# Nanobody variants against acylphosphatase

The target is an acylphosphatase from the Terrabacteria group.

Target sequence: MERLTAWVHGRVQGVGFRWWTRSRALELGLVGYASNQQDGRVLVVAEGPRDSLDALLAALRSGDTPGRVDLVVESHEAARGGMTGFDER

Starting nanobody, numbered sequentially rather than by an antibody scheme: QVQLQESGGGLVQPGGSLRLSCAASGFTFGRYVDSWVRQAPGEGREWVSSISWNSDQIYYADSVKGRFTIARDNVKNTLYLLMDSLKSDDTAVYYCARYELRPRFTLSWGQGTQVTVSS

Computed backbone of the complex, before any changes:
């Protein structure tokens, strides 16, 4: 079980991006959240199996999201635990 | 893009068993994750289980652990969900999905198969 932290840059707020991200994460059995940031980015934090996290990251970079994703900066670490479900924040 | 077709759903009594199949037509060259996802009427989608392309990573939702088994036959290109000890809460349309990672992300869904657990 691992933790993905992804900072998503682009036109990603107010376009259904957090809803879309949550949908993909839930379909992959991931827990975490997608959070609008004051600087216009969306922070995505997800925990689960590495292959499912890789699939979520690929989806975020796919060009198939609502809005327009210009850049995703990601990091991986061991899962911290303690989260349930996947929230829009 | 692969095409996915579920089968094996039906009406079953509590405690019963079913085996769902998801036949894939087409070929996937790279890494992928296959998932079973279910949706009850008026509910959101609920993840059930996933299996990696090489079967190294198999995961289950807590609600189905010990009762459901995911498996894949790579020769037949078919994904399975073996469901035992079925409960009324398992009533849903069950979908299979394939998340292909390369050369670019592709998400494919089946049409769904209805499972109804009712006494």
């Amino acid at each position: 079980m691992e933790r993905l932290t992804a900072w998503v840059h682009g036109r990603v707020q107010g376009v259904g991006f957090r809803w879309w991200t949550r949908s993909r994460a839930l379909e992959l059995g991931l827990v975490g959240y997608a959070s609008n940031q004051q600087d216009g980015r969306v922070l995505v934090v997800a925990e689960g199996p590495r292959d499912s996290l890789d699939a979520l990251l690929a989806a975020l970079r796919s060009g198939d999201t609502p809005g327009r994703v210009d850049l995703v900066v990601e990091s991986h670490e061991a899962a911290r635990g303690g989260m349930t479900g996947f929230d829009e924040r | 893009q692969v095409q996915l077709q579920e089968s094996g759903g039906g009406l079953v009594q509590p405690g019963g068993s079913l085996r769902l199949s998801c036949a894939a037509s087409g070929f996937t060259f790279g890494r992928y994750v296959d998932s079973w996802v279910r949706q009850a009427p008026g509910e959101g989608r609920e993840w059930v289980s996933s299996i990696s392309w090489n079967s190294d990573q198999i995961y289950y939702a807590d609600s189905v652990k010990g009762r459901f088994t995911i498996a894949r036959d790579n020769v037949k290109n078919t994904l399975y969900l073996l469901m035992d000890s079925l409960k009324s809460d398992d009533t849903a349309v069950y979908y299979c999905a394939r998340y292909e990672l390369r050369p670019r992300f592709t998400l494919s869904w089946g049409q769904g198969t209805q499972v109804t657990v009712s006494s």

Every structure and every effect on binding described here is computed, not measured.

## CDR3 and CDR2 near target Glu27 and Leu28

Mutating Arg102 to Tyr and Leu107 to Arg, both in CDR3, leaves the nanobody a stronger predicted binder. Position 102 has no steady contact with the target before or after. Leu107 only grazes target Arg24 and Glu27, whereas Arg107 forms a salt bridge with Glu27 and lies against Arg24, despite their like charges. Binder Tyr99 also gains packing on target Glu27. The salt bridge is a plausible source of the gain, though the two mutations are not tested apart. Both carry forward, and this variant becomes the reference, the best design so far, on which further variants are built.

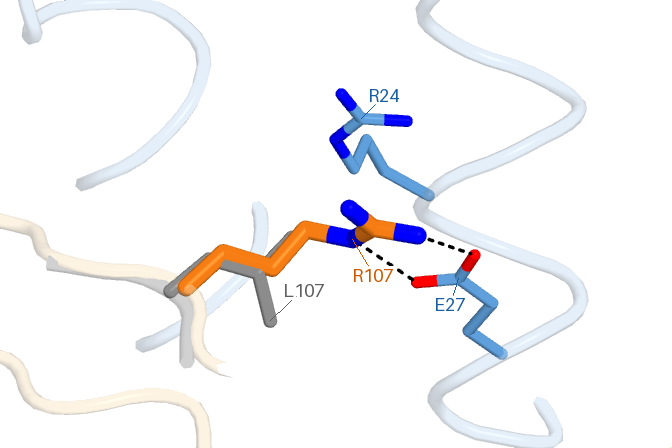
Leu107 to Arg beside target Arg24 and Glu27, with the old side chain in gray, the new one in orange and target residues in blue. The close-ups each come from a single predicted structure, whose polar contacts are dashed; the text goes by what most predictions agree on, which may be fewer bonds.

The next variant takes binder Ser50 to Met, in CDR2, and its computed binding is on par with that of the reference. The serine brushes target Leu28, while the methionine brushes target Pro49 and Ser52. Binder Tyr99 trades packing on target Glu27 for Ala55, and binder Ser35 loses its hydrogen bond to the Glu27 backbone. There seems to be room for a longer side chain, but little for it to grip. Ser50 stays.

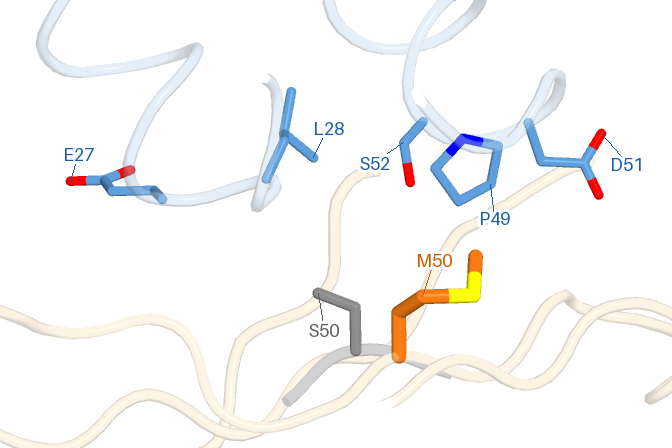
Ser50 to Met, with target Glu27, Leu28, Pro49, Asp51 and Ser52.

## Side chains around target Leu28

For Val33 to Leu together with Tyr59 to Leu, the predicted verdict is strongly detrimental. In the reference, Val33 of CDR1 rests against target Leu28 and Asp51, and Tyr59 of CDR2 against target Met1 and Pro49. The variant cannot be placed reliably on the target, so there are no new contacts to read. Crowding at 33 or loss of the ring at 59 could each be responsible, and neither mutation is kept.

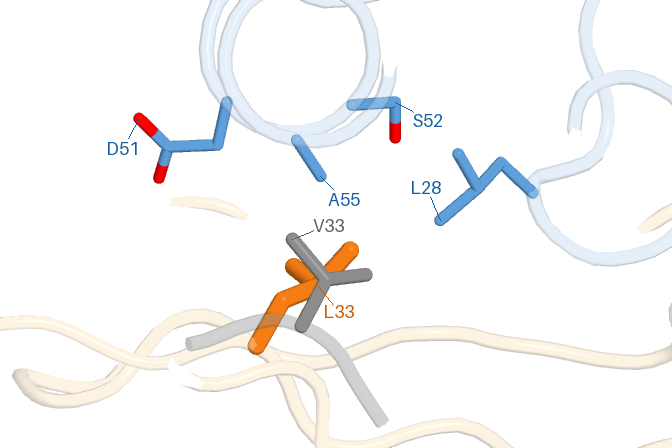
Val33 to Leu, with target Leu28, Asp51, Ser52 and Ala55.

Changing Tyr99 to Val leaves a far weaker binder in the prediction. This CDR3 tyrosine hydrogen-bonds to target Glu27 and packs against both Glu27 and Leu28. With valine, no convincing complex emerges. A short, branched side chain has neither the reach of the ring nor its hydroxyl, and presumably can do neither job. Tyr99 stays.

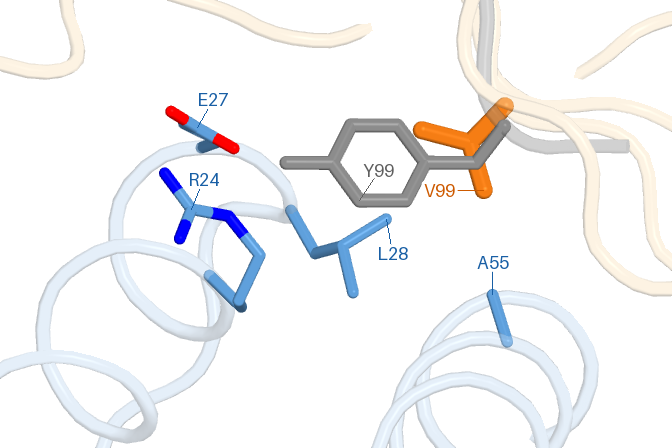
Tyr99 to Val, with target Arg24, Glu27, Leu28 and Ala55.

With Val33 to Tyr, modelled binding is much weaker than that of the reference. The valine's fit against target Leu28 and Asp51 gives way to an uncertain binding mode. A phenol ring is probably too large for a position so close to the target's helices.

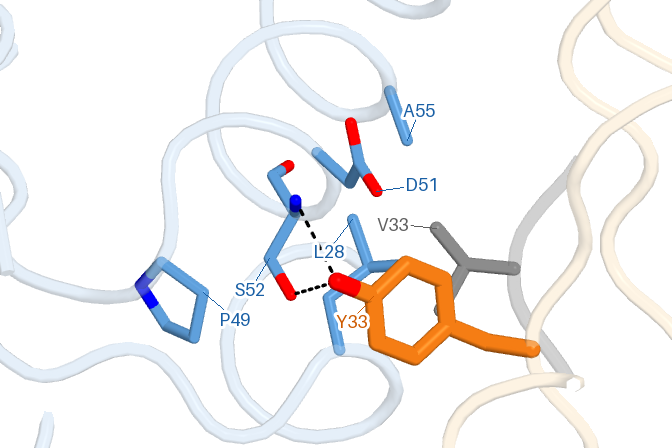
Val33 to Tyr, with target Leu28, Pro49, Asp51, Ser52 and Ala55.

Val33 to Ile is computed to be strongly detrimental. Isoleucine keeps valine's branching and hydrophobicity and adds just one carbon, yet the nanobody no longer has a well-defined position on the target. This suggests that the space beside target Leu28 and Asp51 has very little slack.

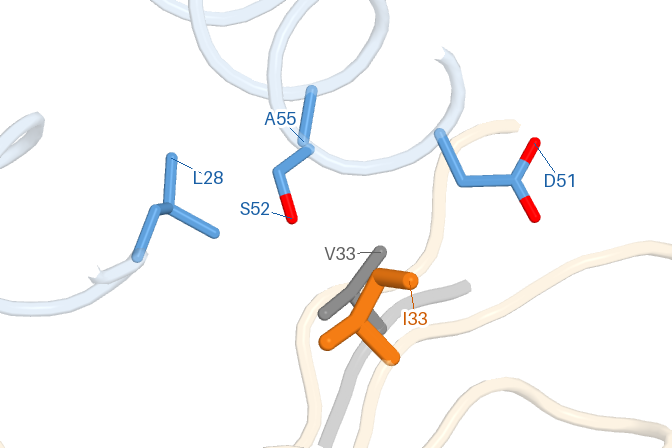
Val33 to Ile, with target Leu28, Asp51, Ser52 and Ala55.

Mutating Val33 to His leaves the nanobody a much weaker predicted binder. Histidine could in principle hydrogen-bond to target Asp51, but no trustworthy complex forms to support that idea. Aromatic, aliphatic and polar replacements have all fared badly, and all are larger than valine, so size is the simplest inference. The reference keeps Val33.

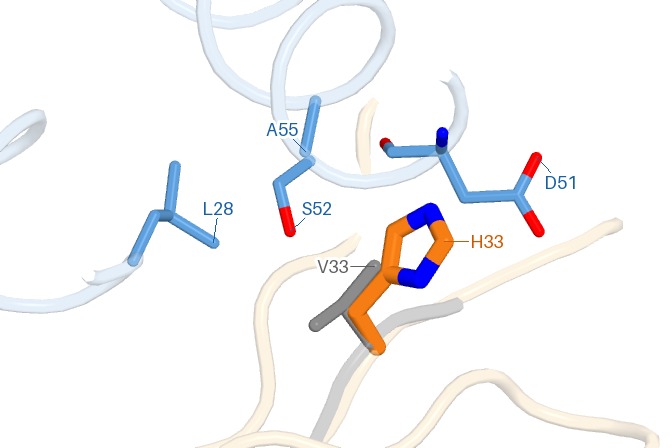
Val33 to His, laid onto the reference pose, with target Leu28, Asp51, Ser52 and Ala55.

## Along the target helix from Asp51 to Ser62

The variant combining Phe105 to His and Arg107 to Lys is expected to bind far more weakly than the reference. Phe105, in CDR3, lies across target Ala58, Ala59 and Ser62, whose small side chains leave a surface well suited to a ring. Arg107 supplies the salt bridge to target Glu27. Histidine is more polar than phenylalanine, and lysine keeps the charge but lacks arginine's broad guanidinium group. With no reliable structure for the pair, the blame cannot be divided, and both are dropped.

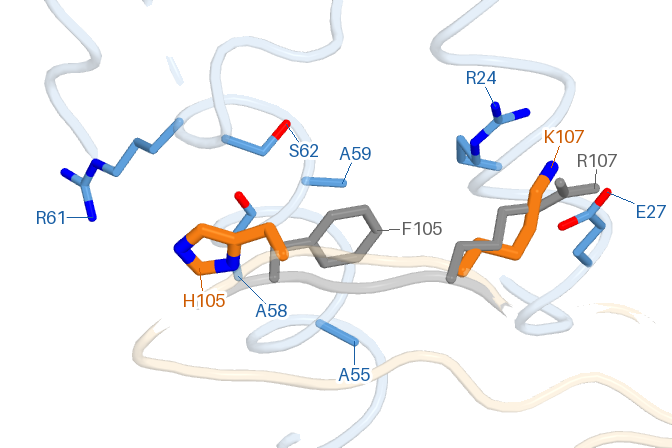
Phe105 to His and Arg107 to Lys, laid onto the reference pose, with target Arg24, Glu27, Ala55, Ala58, Ala59, Arg61 and Ser62.

For binder Ser52 to Thr, in CDR2, the computed verdict is detrimental. Threonine sits against target Asp51 just as serine does, but nearby binder Gln57 loses both its packing on Asp51 and its hydrogen bond to that residue's backbone. The extra methyl, branching close to the main chain, may nudge the loop enough to disengage Gln57. The mutation is not kept.

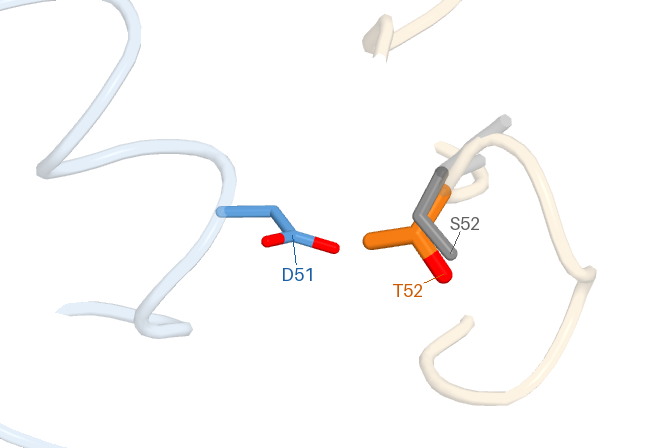
Binder Ser52 to Thr, with target Asp51.

Together, Arg31 to Tyr and Phe105 to His leave a far weaker binder in the model, and neither is retained. Arg31, in CDR1, makes salt bridges with target Asp51 and Asp54, which a neutral tyrosine cannot reproduce. Histidine again replaces the phenyl ring over target Ala58, Ala59 and Ser62, and again the binding mode is unresolved. That recurrence casts suspicion on His105, but the lost charge could also account for this result.

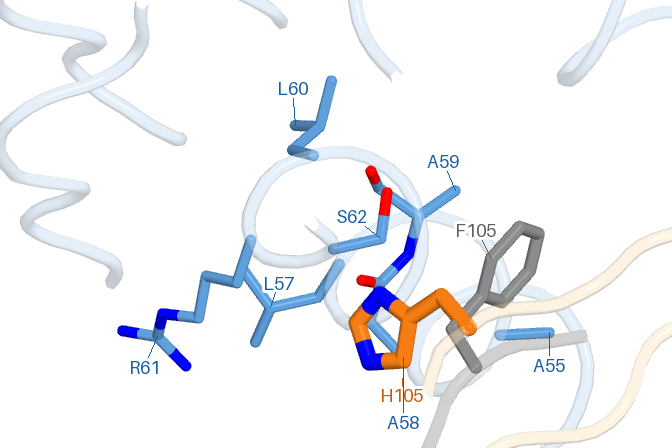
Phe105 to His, laid onto the reference pose, with target Ala55 and Leu57 through Ser62.

When Tyr99 to Met is paired with Leu101 to Arg, predicted binding falls far below that of the reference. Methionine cannot replace the tyrosine's hydrogen bond to target Glu27. Leu101, also in CDR3, packs against target Asp54 and Ala55, and although an arginine might pair with the aspartate, it would put a long, charged side chain into a nonpolar contact. The variant finds no dependable placement, either mutation could be the cause, and the reference stands.

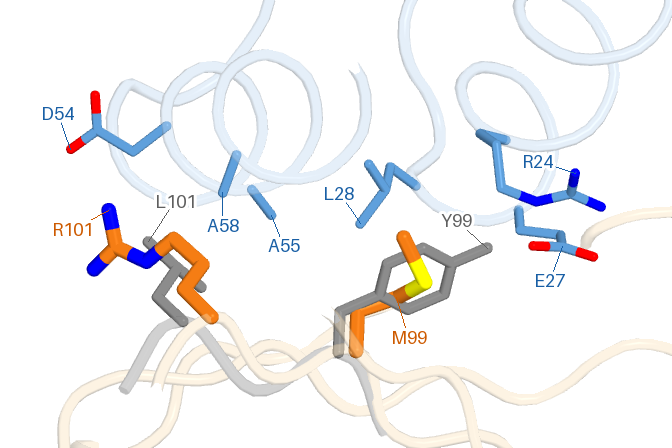
Tyr99 to Met and Leu101 to Arg, with target Arg24, Glu27, Leu28, Asp54, Ala55 and Ala58.

## Across both target helices

The prediction for Ser35 to Tyr with Tyr59 to Phe is strongly unfavorable. Ser35, in CDR1, hydrogen-bonds to the backbone of target Glu27, an approach that probably leaves no room for a tyrosine. Phe59 retains the ring that meets target Met1 and Pro49 and gives up only the hydroxyl. The change at 35 is chemically the more drastic, but the complex is too uncertain to confirm it as the cause. Neither is adopted.

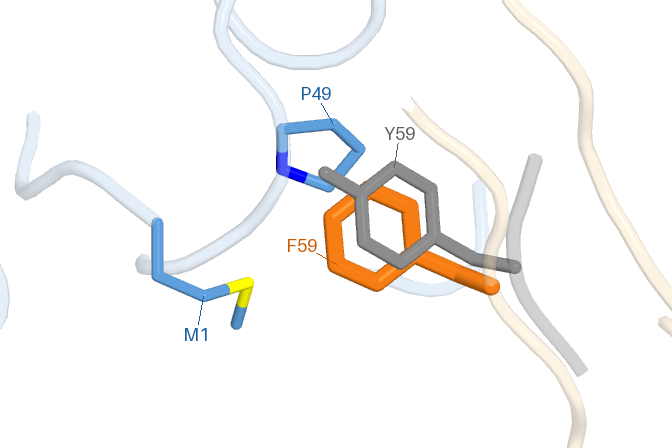
Tyr59 to Phe, with target Met1 and Pro49.

Changing Leu101 to Ile leaves the nanobody a stronger predicted binder. Both isomers pack against target Asp54 and Ala55, and the new interaction appears elsewhere, as a hydrogen bond from binder framework residue Arg45 to target Ser23. Moving the branch nearer the backbone may seat CDR3 better, but the local contacts do not explain the gain. Ile101 joins Tyr102 and Arg107 in the new reference.

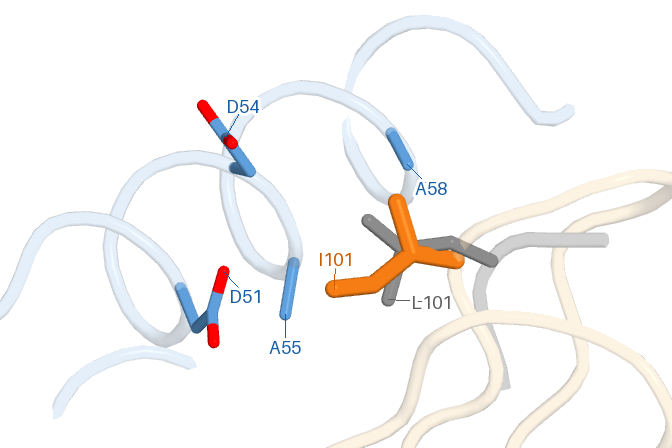
Leu101 to Ile, with target Asp51, Asp54, Ala55 and Ala58.

Next comes binder Ser50 to Ala, whose computed binding is much weaker than that of the new reference. The serine's light touch on target Leu28 disappears. So do the hydrogen bonds from binder Ser35 to the target Glu27 backbone and from binder Arg45 to target Ser23, along with the packing of binder Tyr99 on target Arg24. Alanine may be too small to support its neighbors. However, methionine also lacks the hydroxyl and loses the Ser35 bond at no apparent cost, so neither loss alone explains the drop. Ser50 is retained.

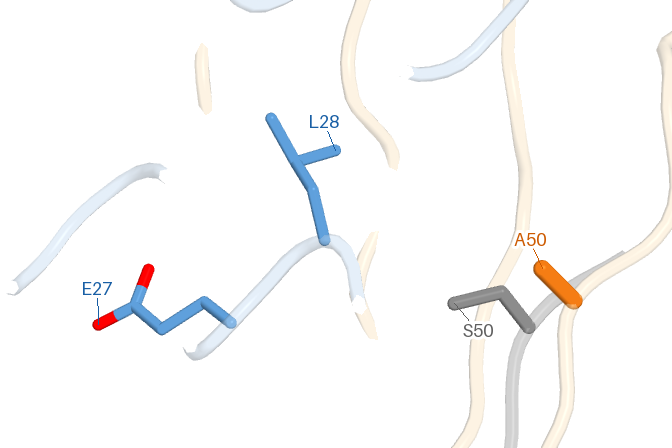
Ser50 to Ala, with target Glu27 and Leu28.

For Ser35 to Asp, the modelled effect is severely detrimental, and no credible complex is obtained. The serine hydroxyl probably donates its hydrogen bond to the backbone carbonyl of target Glu27. A charged aspartate cannot do that, and it would also bring a negative charge close to an acidic residue. Ser35 stays.

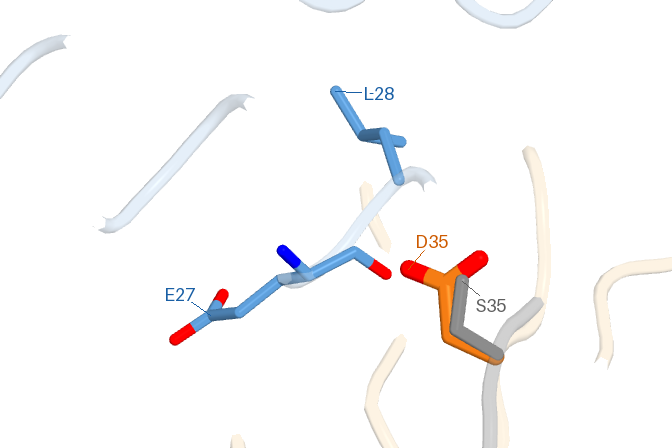
Ser35 to Asp, laid onto the reference pose, with target Glu27 and Leu28.

Mutating Phe105 to Pro leaves a far weaker predicted binder, with no settled position on the target. Proline removes the aromatic ring that covers target Ala58, Ala59 and Ser62, and it also restricts the CDR3 backbone. Lost packing and an altered loop shape are both reasonable explanations. The reference keeps Phe105.

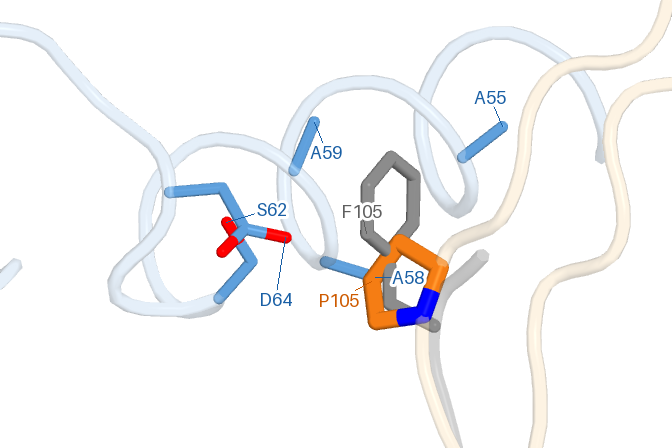
Phe105 to Pro, with target Ala55, Ala58, Ala59, Ser62 and Asp64.

## CDR2 and CDR3 around target Asp51

With binder Ser52 to Asp and Tyr59 to Phe, binding is predicted to be much weaker than that of the reference. Here the complex can still be read. Phe59 keeps the packing on target Met1 and Pro49, while Asp52 replaces the serine's contact with target Asp51 by a close approach of two negative charges. Binder Asp56 is no longer near Asp51, and binder Tyr99 comes off target Arg24. Repulsion is the natural suspect, although the missing hydroxyl at 59 is never tested alone. Both mutations are set aside.

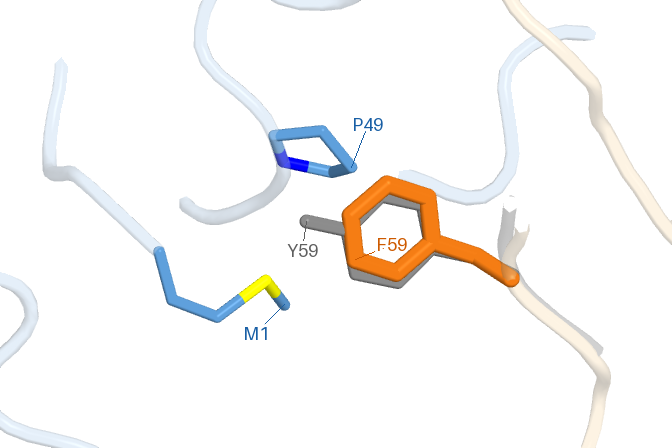
Tyr59 to Phe, with target Met1 and Pro49.

Ile101 to Asn is computed to be strongly detrimental. The isoleucine rests on target Asp54 and Ala55, whereas the asparagine variant yields no interface reliable enough to inspect. An amide might pair with the aspartate, but it makes a poor partner for the alanine's methyl group, so this position seems to need nonpolar bulk. Ile101 stays.

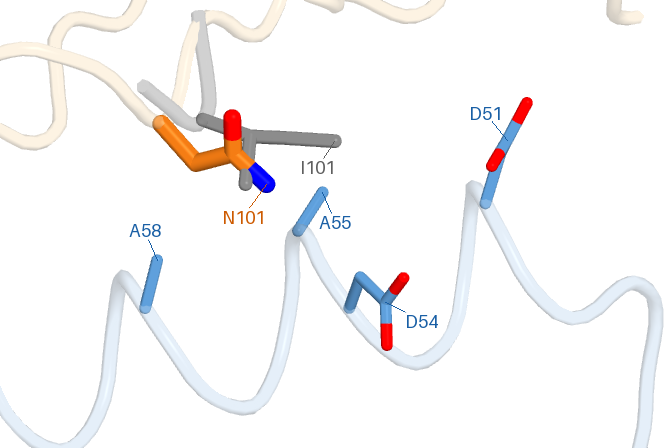
Ile101 to Asn, with target Asp51, Asp54, Ala55 and Ala58.

Changing binder Ser52 to Asn leaves the nanobody a far stronger predicted binder. Asparagine keeps the packing on target Asp51 and adds a hydrogen bond to it. Its CDR2 neighbors engage as well: Trp53 hydrogen-bonds to target Asp51, Gln57 meets target Pro49, and Tyr59 gives up target Met1 while gaining a hydrogen bond to the target Leu28 backbone. Asparagine has nearly the shape of aspartate but offers the carboxylate a neutral donor, which plausibly helps the whole loop settle. The mutation is kept.

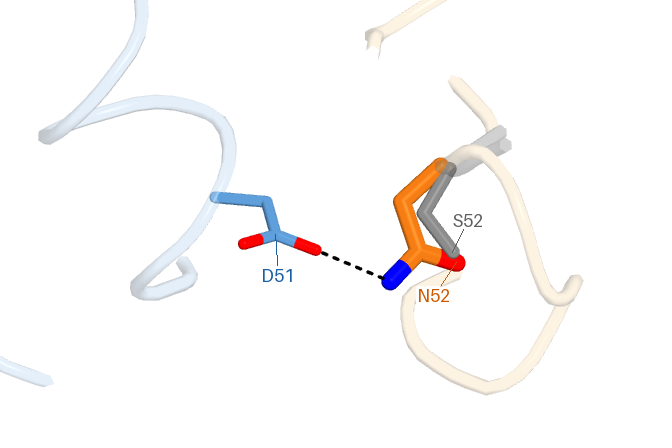
Binder Ser52 to Asn, with target Asp51.

## The whole interface

This last variant is the best overall, with a confidently modelled interface and far stronger predicted binding than the start. It carries Ser52 to Asn, Leu101 to Ile, Arg102 to Tyr and Leu107 to Arg.

Final nanobody: QVQLQESGGGLVQPGGSLRLSCAASGFTFGRYVDSWVRQAPGEGREWVSSINWNSDQIYYADSVKGRFTIARDNVKNTLYLLMDSLKSDDTAVYYCARYEIYPRFTRSWGQGTQVTVSS

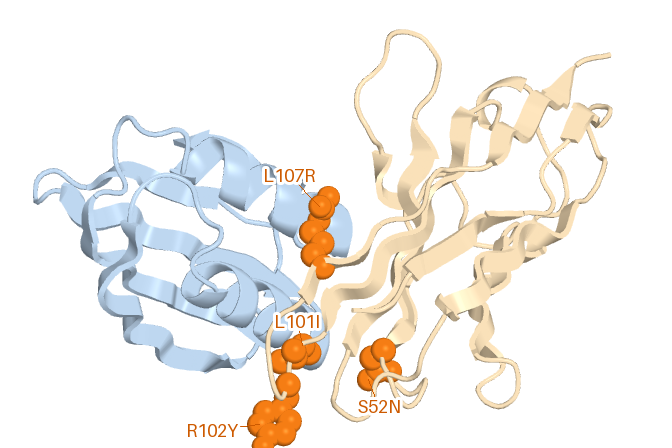
The final complex, with the target in pale blue, the binder in pale orange and the side chains that differ from the start as orange spheres.

The predictions favor a binder that meets the target's acidic residues with positive charges and hydrogen-bond donors. Binder Arg31 bridges target Asp51 and Asp54, binder Asn52 and Trp53 bond to Asp51, and binder Arg107 and Tyr99 engage target Glu27. They also favor closely fitted nonpolar side chains: a small valine at 33 against target Leu28, isoleucine at 101 on target Ala55, and phenylalanine at 105 across target Ala58 and Ala59. Binder Ser35 and Tyr59 offer hydroxyls to the target backbone, while framework Trp47 and Trp109 add packing.

The changes to avoid, by the same predictions, are extra bulk at binder position 33, aspartate at 35, alanine at 50, threonine and probably aspartate at 52, a polar side chain at 101, and loss of the aromatic ring at 99 or 105.